The target is the DUF4143 domain-containing protein of Parachlamydia acanthamoebae.

Target sequence: MHTFNLSLNFGKLLENQVYLDLRRQKKEIFYYSTSEGYEIDFITKVREGQFEMIQVVWDKSDPLTFEREERALISAEKELGIKGRMIDYETYLKSFQTF

Starting nanobody, numbered sequentially along the chain: QVQLVESGGGLVQAGDSLTLSCAASGRTSSIFQMGWFRQHPGKEREFVASIVVSGGGRYYADSVKGRFTISRDDVKNMVYLQMNSLKPEDTAVYYCAAGTRRKPSFDEEDFDYWGQGTQVTVSS

The two are predicted to dock like this:
Amino acid sequence: MHTFNLSLNFGKLLENQVYLDLRRQKKEIFYYSTSEGYEIDFITKVREGQFEMIQVVWDKSDPLTFEREERALISAEKELGIKGRMIDYETYLKSFQTF
Amino acid sequence: QVQLVESGGGLVQAGDSLTLSCAASGRTSSIFQMGWFRQHPGKEREFVASIVVSGGGRYYADSVKGRFTISRDDVKNMVYLQMNSLKPEDTAVYYCAAGTRRKPSFDEEDFDYWGQGTQVTVSS
């Protein structure tokens, strides 16, 4: 059996699926780096003057990855004053119906 | 009263780099964010990048992510746009803009002050 970190590869695949869904919905997409250097996966305009942040995480059972993404979202919420949400694989399947 | 003056535009070849500069003067203490828009021939202005003045985050349009980098010199009230891997489709007049509302924005209407623009032309 060969060791392989599949969660890193699937994380990028999930980010790409979320990106494509946002494009299909005709959402404007922006990217944001916080002053502390954390990156937010996506910012979209929900309606005129209203934005939301989306952070994608594949594997909630990896606490180091989850905590890092959560810290990034919390930091960005403080800087921007807008709410964000996290999407994982199970939430994605229930919310976006991409399959 | 804020005045913005761009510099650094010019004619370059595809694949080249350019750095645009924007100097802010006047009542600059009211500025919350500074950034760049561009206008392609025959089109409306589009957002390129911006930075929140007080140690803040940086924003990028999807079309320039990974190629353009915005930065600021807080002491000089200067904002820079480093443009790498330039493509012919980056040809546009680039405008420096400043907003005073205390919220980040990507909409032209939320920026109160504008420079005169600097032409960037990328030949293939």

All structures and binding effects described here come from computation rather than measurement.

## Candidate 1: G57D and Y59S

Once G57D and Y59S are introduced, binding is expected to decrease relative to the starting design, which remains the baseline. In the binder's CDR2, G57 skims target Y32 to S35 and E79, while Y59 rests against target Y32 and L80. The candidate has no reliable pose, so the lost ring and the added charge are both possible causes.

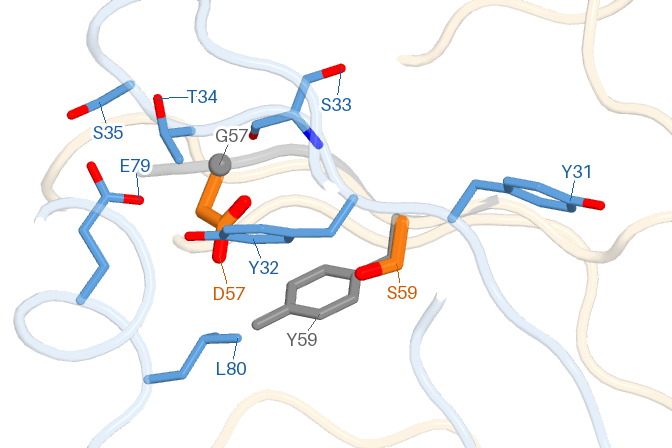
G57D and Y59S on the earlier pose near target Y32 and L80, with old side chains gray, new ones orange and target residues blue. The close-ups each come from a single predicted structure, whose polar contacts are dashed; the discussion ignores those that don't recur across predictions.

## Candidate 2: G55R, R58Y and F106Y

With G55R, R58Y and F106Y, predicted affinity falls. In the baseline, G55 and R58 make backbone hydrogen bonds to target S35 and S33, and F106 in CDR3 lies against target F30, I43 and F51. A hydroxyl may suit that nonpolar patch poorly, but no dependable pose emerges to show this.

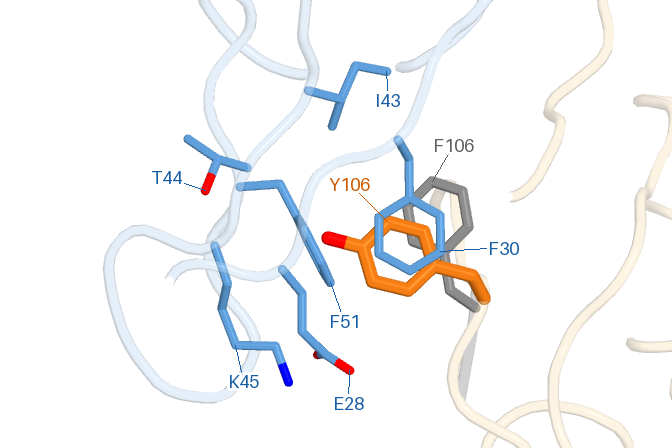
F106Y beside target F30, I43 and F51.

## Candidate 3: V52I and Y59F

Engagement of the target by the V52I and Y59F variant is predicted to intensify greatly. F59 keeps the tyrosine's contacts with target Y32 and L80 and adds target I43. Also in CDR2, I52 just reaches target Y32 and L80, where valine has no steady contact. Removing the hydroxyl plausibly lets the ring settle among hydrophobic side chains, although the two swaps are not separated. Both enter the baseline.

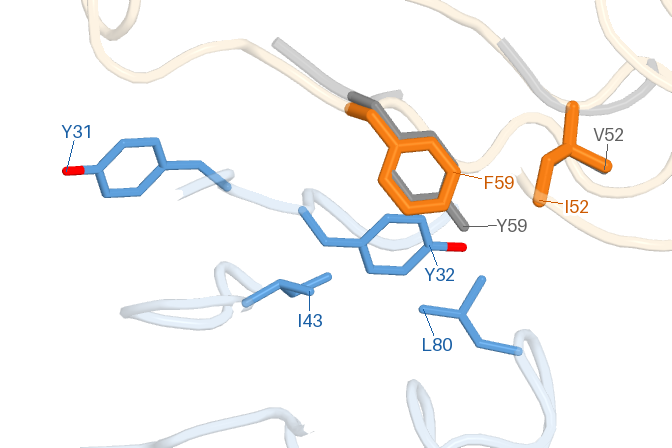
Y59F and V52I beside target Y32, I43 and L80.

## Candidate 4: R58K, F59Y and R102K

Under R58K, F59Y and R102K, modelled binding is far worse. Restoring tyrosine costs the contact with target I43. K58 keeps the backbone pairing with target S33 but loses arginine's additional hydrogen bond to it, and position 102 in CDR3 has no steady contact with either side chain. The returning hydroxyl is a likely contributor.

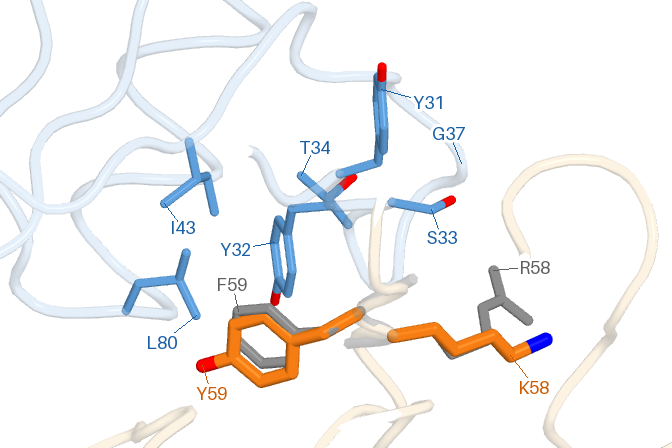
F59Y and R58K beside target Y32, S33, I43 and L80.

## Candidate 5: F59E and D107Q

The binder bearing F59E and D107Q is predicted to engage the target far less tightly than the baseline does. The first swap puts a charge where a ring meets target Y32, I43 and L80. The second removes the CDR3 carboxylate that forms a salt bridge with target K45. Either could matter, and the candidate cannot be placed with confidence.

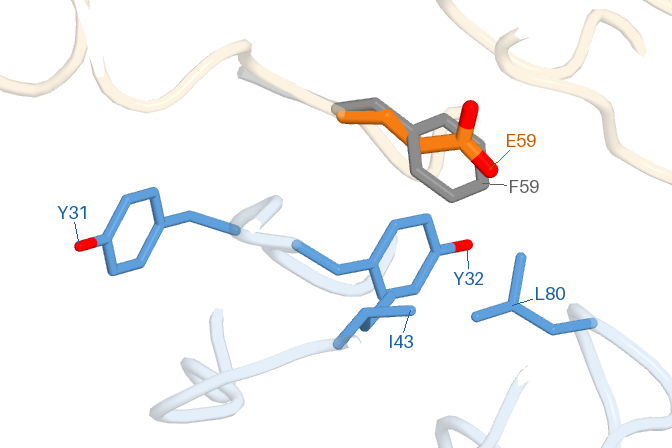
F59E beside target Y32, I43 and L80.

## Candidate 6: P104I and F111W

Once P104I and F111W are made in CDR3, binding is expected to increase. Proline contacts target L80, whereas isoleucine lies against target I82, and binder F106 meanwhile loses target I43. Position 111 has no lasting contact before or after. A branched aliphatic chain may fit this nonpolar surface better, though an indirect effect of W111 is possible. Both swaps are carried forward.

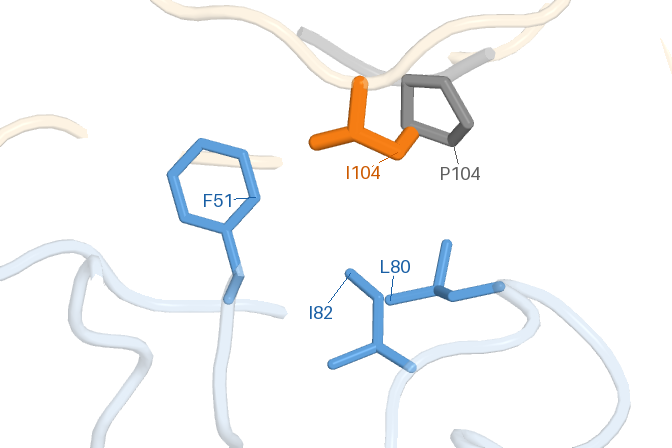
P104I beside target F51, L80 and I82.

## Candidate 7: G57L, R58H and F106M

With G57L, R58H and F106M, computed affinity falls sharply. Leucine adds bulk where glycine grazes target Y32 to S35, histidine replaces an arginine bonded to target S33, and methionine removes the ring lying on target F30 and F51. Crowding and lost aromatic packing are plausible, but there is no trustworthy pose to distinguish them.

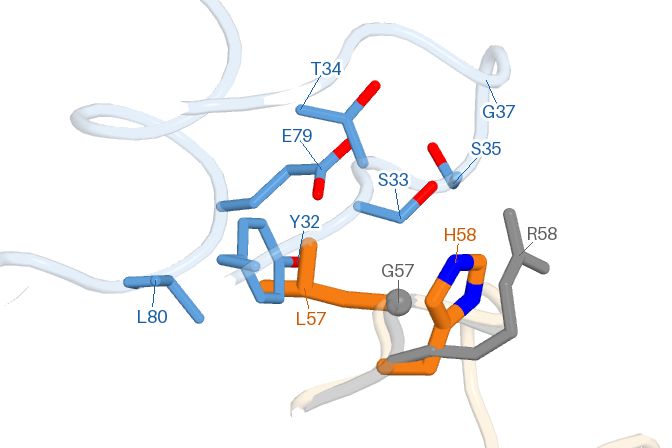
R58H and G57L, laid onto the earlier pose, beside target Y32, S33 and S35.

## Candidate 8: G57Q, R58E and F59W

Engagement by the G57Q, R58E and F59W variant is predicted to wane markedly. The binder adopts a different pose, in which Q57 meets target F51 and E58 no longer pairs with target S33. W59 lies against target L80 and hydrogen-bonds to its backbone, but gives up target Y32 and I43. The new contacts apparently fail to compensate for the original CDR2 arrangement.

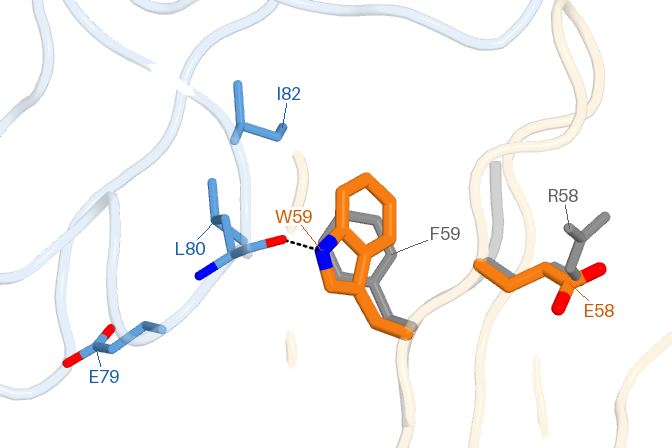
F59W and R58E near target E79, L80 and I82, with the old binder laid onto the new pose.

## Candidate 9: F32Y and G55T

Under F32Y and G55T, predicted binding is essentially unaffected. Binder position 32, in CDR1, has no steady contact with either ring. T55 brushes target Y32 as well as the target S35 that glycine already grazes. Such glancing contacts seem to add little, and neither swap is kept.

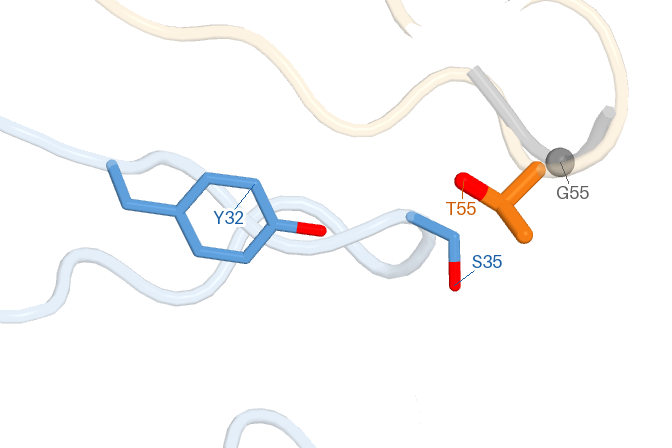
G55T beside target Y32 and S35.

## Candidate 10: R58K and D107S

The binder bearing R58K and D107S is expected to engage about as tightly as the baseline, which is retained. K58 keeps only the backbone pairing with target S33. Serine loses the salt bridge to target K45 but also removes a negative charge near target E48, so lost attraction and relieved repulsion may roughly cancel.

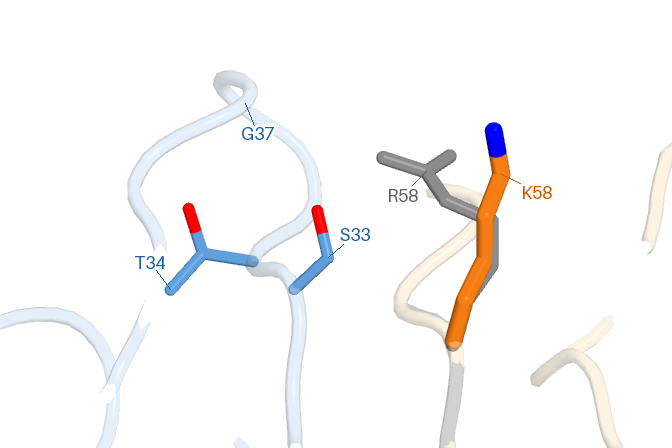
R58K beside target S33, T34 and G37.

## Candidate 11: G57E, R58Y and F59W

Once G57E, R58Y and F59W are combined, binding is expected to decrease steeply. No reliable pose replaces the baseline's contacts with target Y32, S33, I43 and L80. As in candidate 8, positions 57 and 59 both grow, which suggests limited room along this part of CDR2.

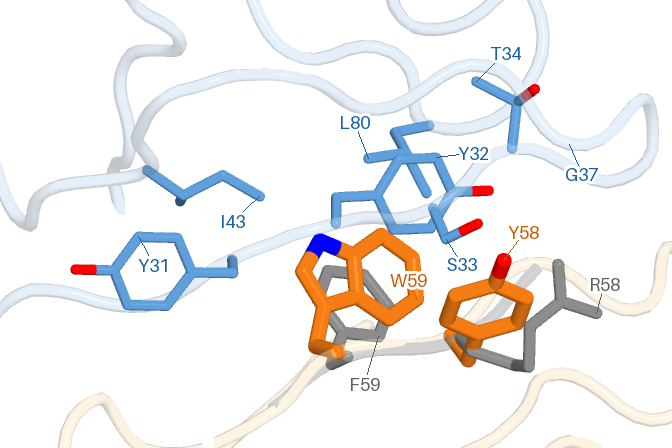
F59W and R58Y, laid onto the earlier pose, beside target Y32, S33, I43 and L80.

## Candidate 12: R58K, F59Y and I104P

With R58K, F59Y and I104P, modelled affinity falls. K58 retains only the backbone bond to target S33, yet Y59 keeps all three of phenylalanine's partners, and P104 touches target F51 as well as I82. The contacts do not readily explain the decline, although two previously adopted swaps are reversed here.

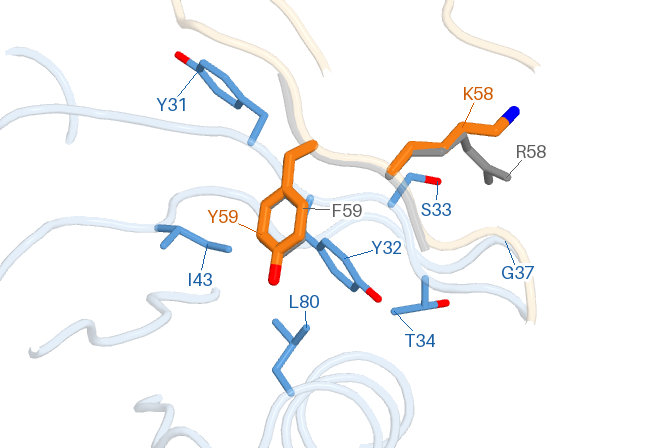
F59Y and R58K near target Y32, S33, I43 and L80.

## Candidate 13: G55A and R58Y

Engagement by the G55A and R58Y variant is predicted to persist nearly unchanged. A55 gains a backbone hydrogen bond to target S35 and contact with target E79. Y58 keeps the backbone pairing with target S33 without arginine's other contacts, and binder D110 comes near the like charge of target E48. Gains and losses may balance, and the baseline stands.

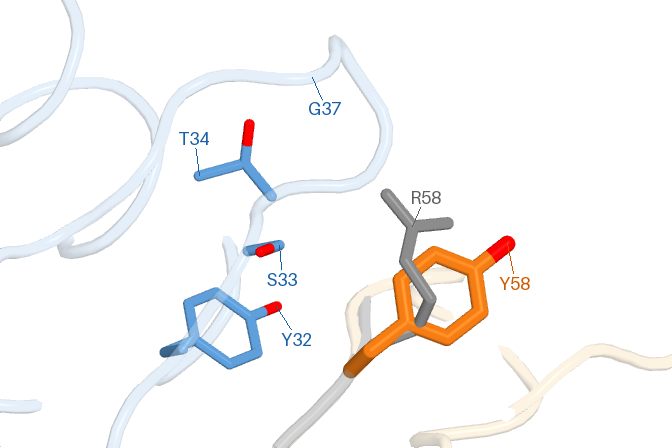
R58Y beside target Y32, S33 and T34.

## Candidate 14: Q33R, R58K and S105A

Under Q33R, R58K and S105A, predicted binding is better. Binder positions 33 in CDR1 and 105 in CDR3 make no steady contact before or after, and K58 again preserves just the backbone pairing with target S33. These contacts leave the gain unexplained, though an effect on loop conformation is conceivable. All three swaps join the baseline.

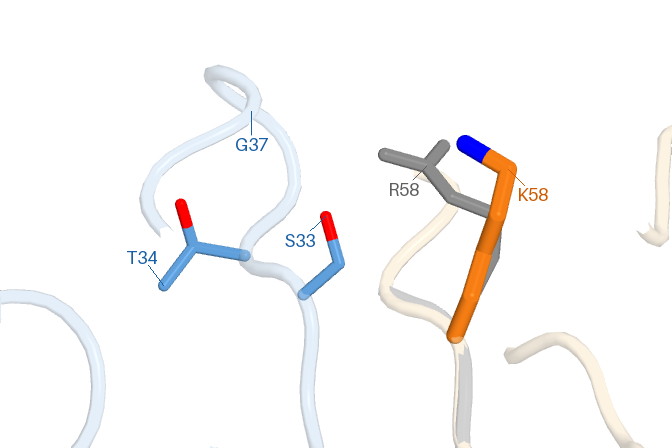
R58K near target S33, T34 and G37.

## Candidate 15: F106W and D107Y

The binder bearing F106W and D107Y is modelled to engage less tightly than the baseline. W106 reaches target I43 in addition to F30 and F51. Y107 trades the salt bridge with target K45 for packing and a hydrogen bond with target E28. Binder I104 also loses a contact with target L80 present in the current baseline, so the larger rings may disturb neighboring packing.

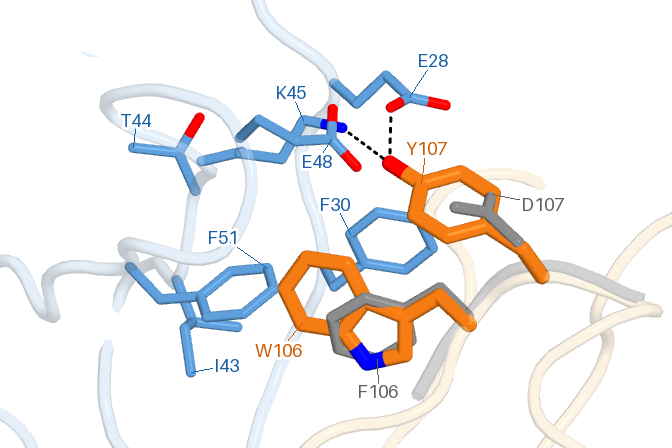
F106W and D107Y beside target E28, F30, I43, K45 and F51.

## Candidate 16: G55T and F59Y

Once G55T and F59Y are introduced, binding is expected to decrease. T55 again only brushes target Y32 and S35. Y59 keeps target Y32, I43 and L80, while binder I104 loses target L80. Since G55T is tolerated in candidate 9, suspicion falls on the hydroxyl, which may be costly in nonpolar surroundings even when the ring's contacts survive.

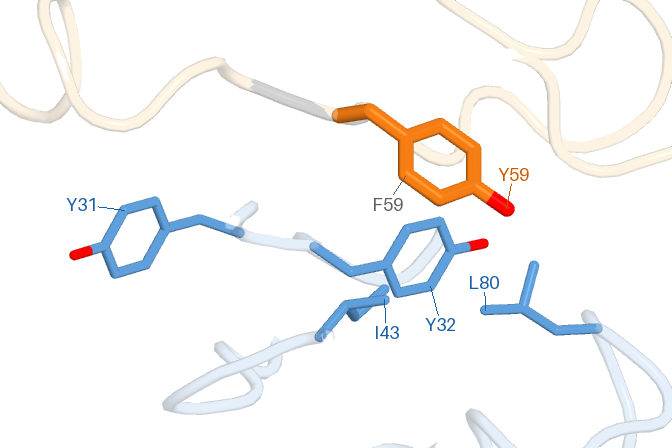
F59Y beside target Y32, I43 and L80.

## Candidate 17: F59Y and D107N

With F59Y and D107N, predicted affinity falls substantially. Y59 loses target I43, and N107 merely grazes target K45 and E48, without a salt bridge. Candidate 10 tolerates losing that bridge, which points toward the tyrosine, although asparagine may contribute.

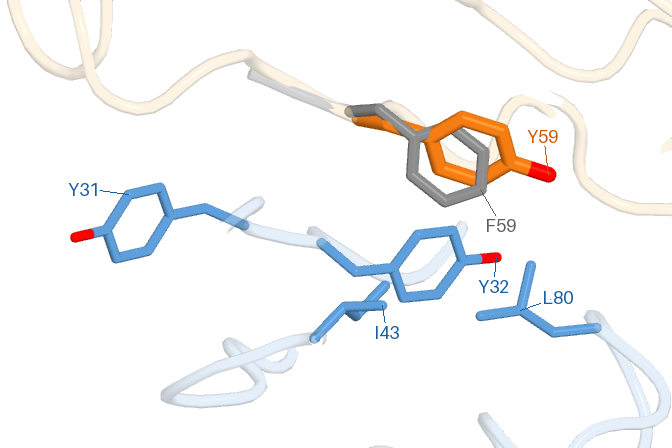
F59Y near target Y31, Y32, I43 and L80.

## Candidate 18: K58R and F59I

Engagement by the K58R and F59I variant is predicted to wane greatly. R58 preserves the backbone pairing with target S33, but I59 retains only target Y32, losing I43 and L80. Binder D62 gains packing and a backbone bond with target I29, apparently to little benefit. Isoleucine seems too short to span the patch that phenylalanine covers.

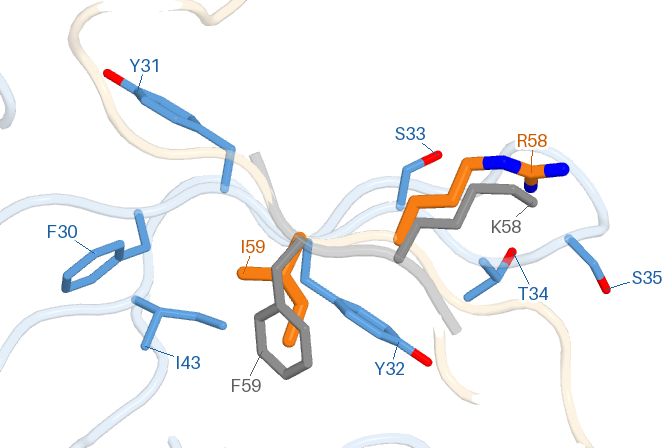
F59I and K58R beside target Y32, S33 and I43.

## The resulting design

Candidate 14 is the best overall, with far better predicted binding than the start and a confidently modelled interface. It carries Q33R, V52I, R58K, Y59F, P104I, S105A and F111W.

Final sequence: QVQLVESGGGLVQAGDSLTLSCAASGRTSSIFRMGWFRQHPGKEREFVASIIVSGGGKFYADSVKGRFTISRDDVKNMVYLQMNSLKPEDTAVYYCAAGTRRKIAFDEEDWDYWGQGTQVTVSS

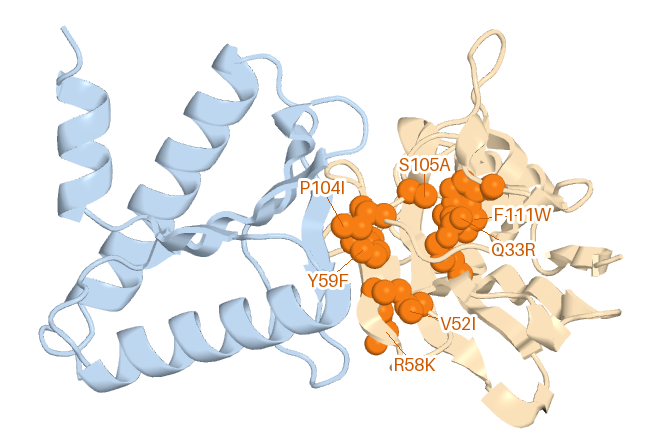
The final complex, with the target pale blue, the binder pale orange and side chains that differ from the start as orange spheres.

The predictions favor a binder that pairs with a target strand and covers the adjacent hydrophobic surface. Binder K58 and Y60 supply backbone bonds to target S33 and Y31, and position 58 accommodates arginine, lysine or tyrosine in candidates that keep this pairing. The framework adds contacts that are never varied: F47 with target F30, D62 with target Y19 and Y31, and K65 with target Y31 and E39.

The clearest preference is for phenylalanine at binder position 59, against target Y32, I43 and L80. Every candidate with a more polar, larger or aliphatic residue there fares worse, although always alongside other swaps. In CDR3, the favored design places aliphatic I104 on target F51, L80 and I82 and aromatic F106 on target F30 and F51, while R102 bonds to the backbone of target E79. The salt bridge from D107 to target K45 appears dispensable, perhaps because acidic target residues lie nearby. The predictions argue against combinations that enlarge G57, replace F59 or F106, or pull CDR2 away from the target strand.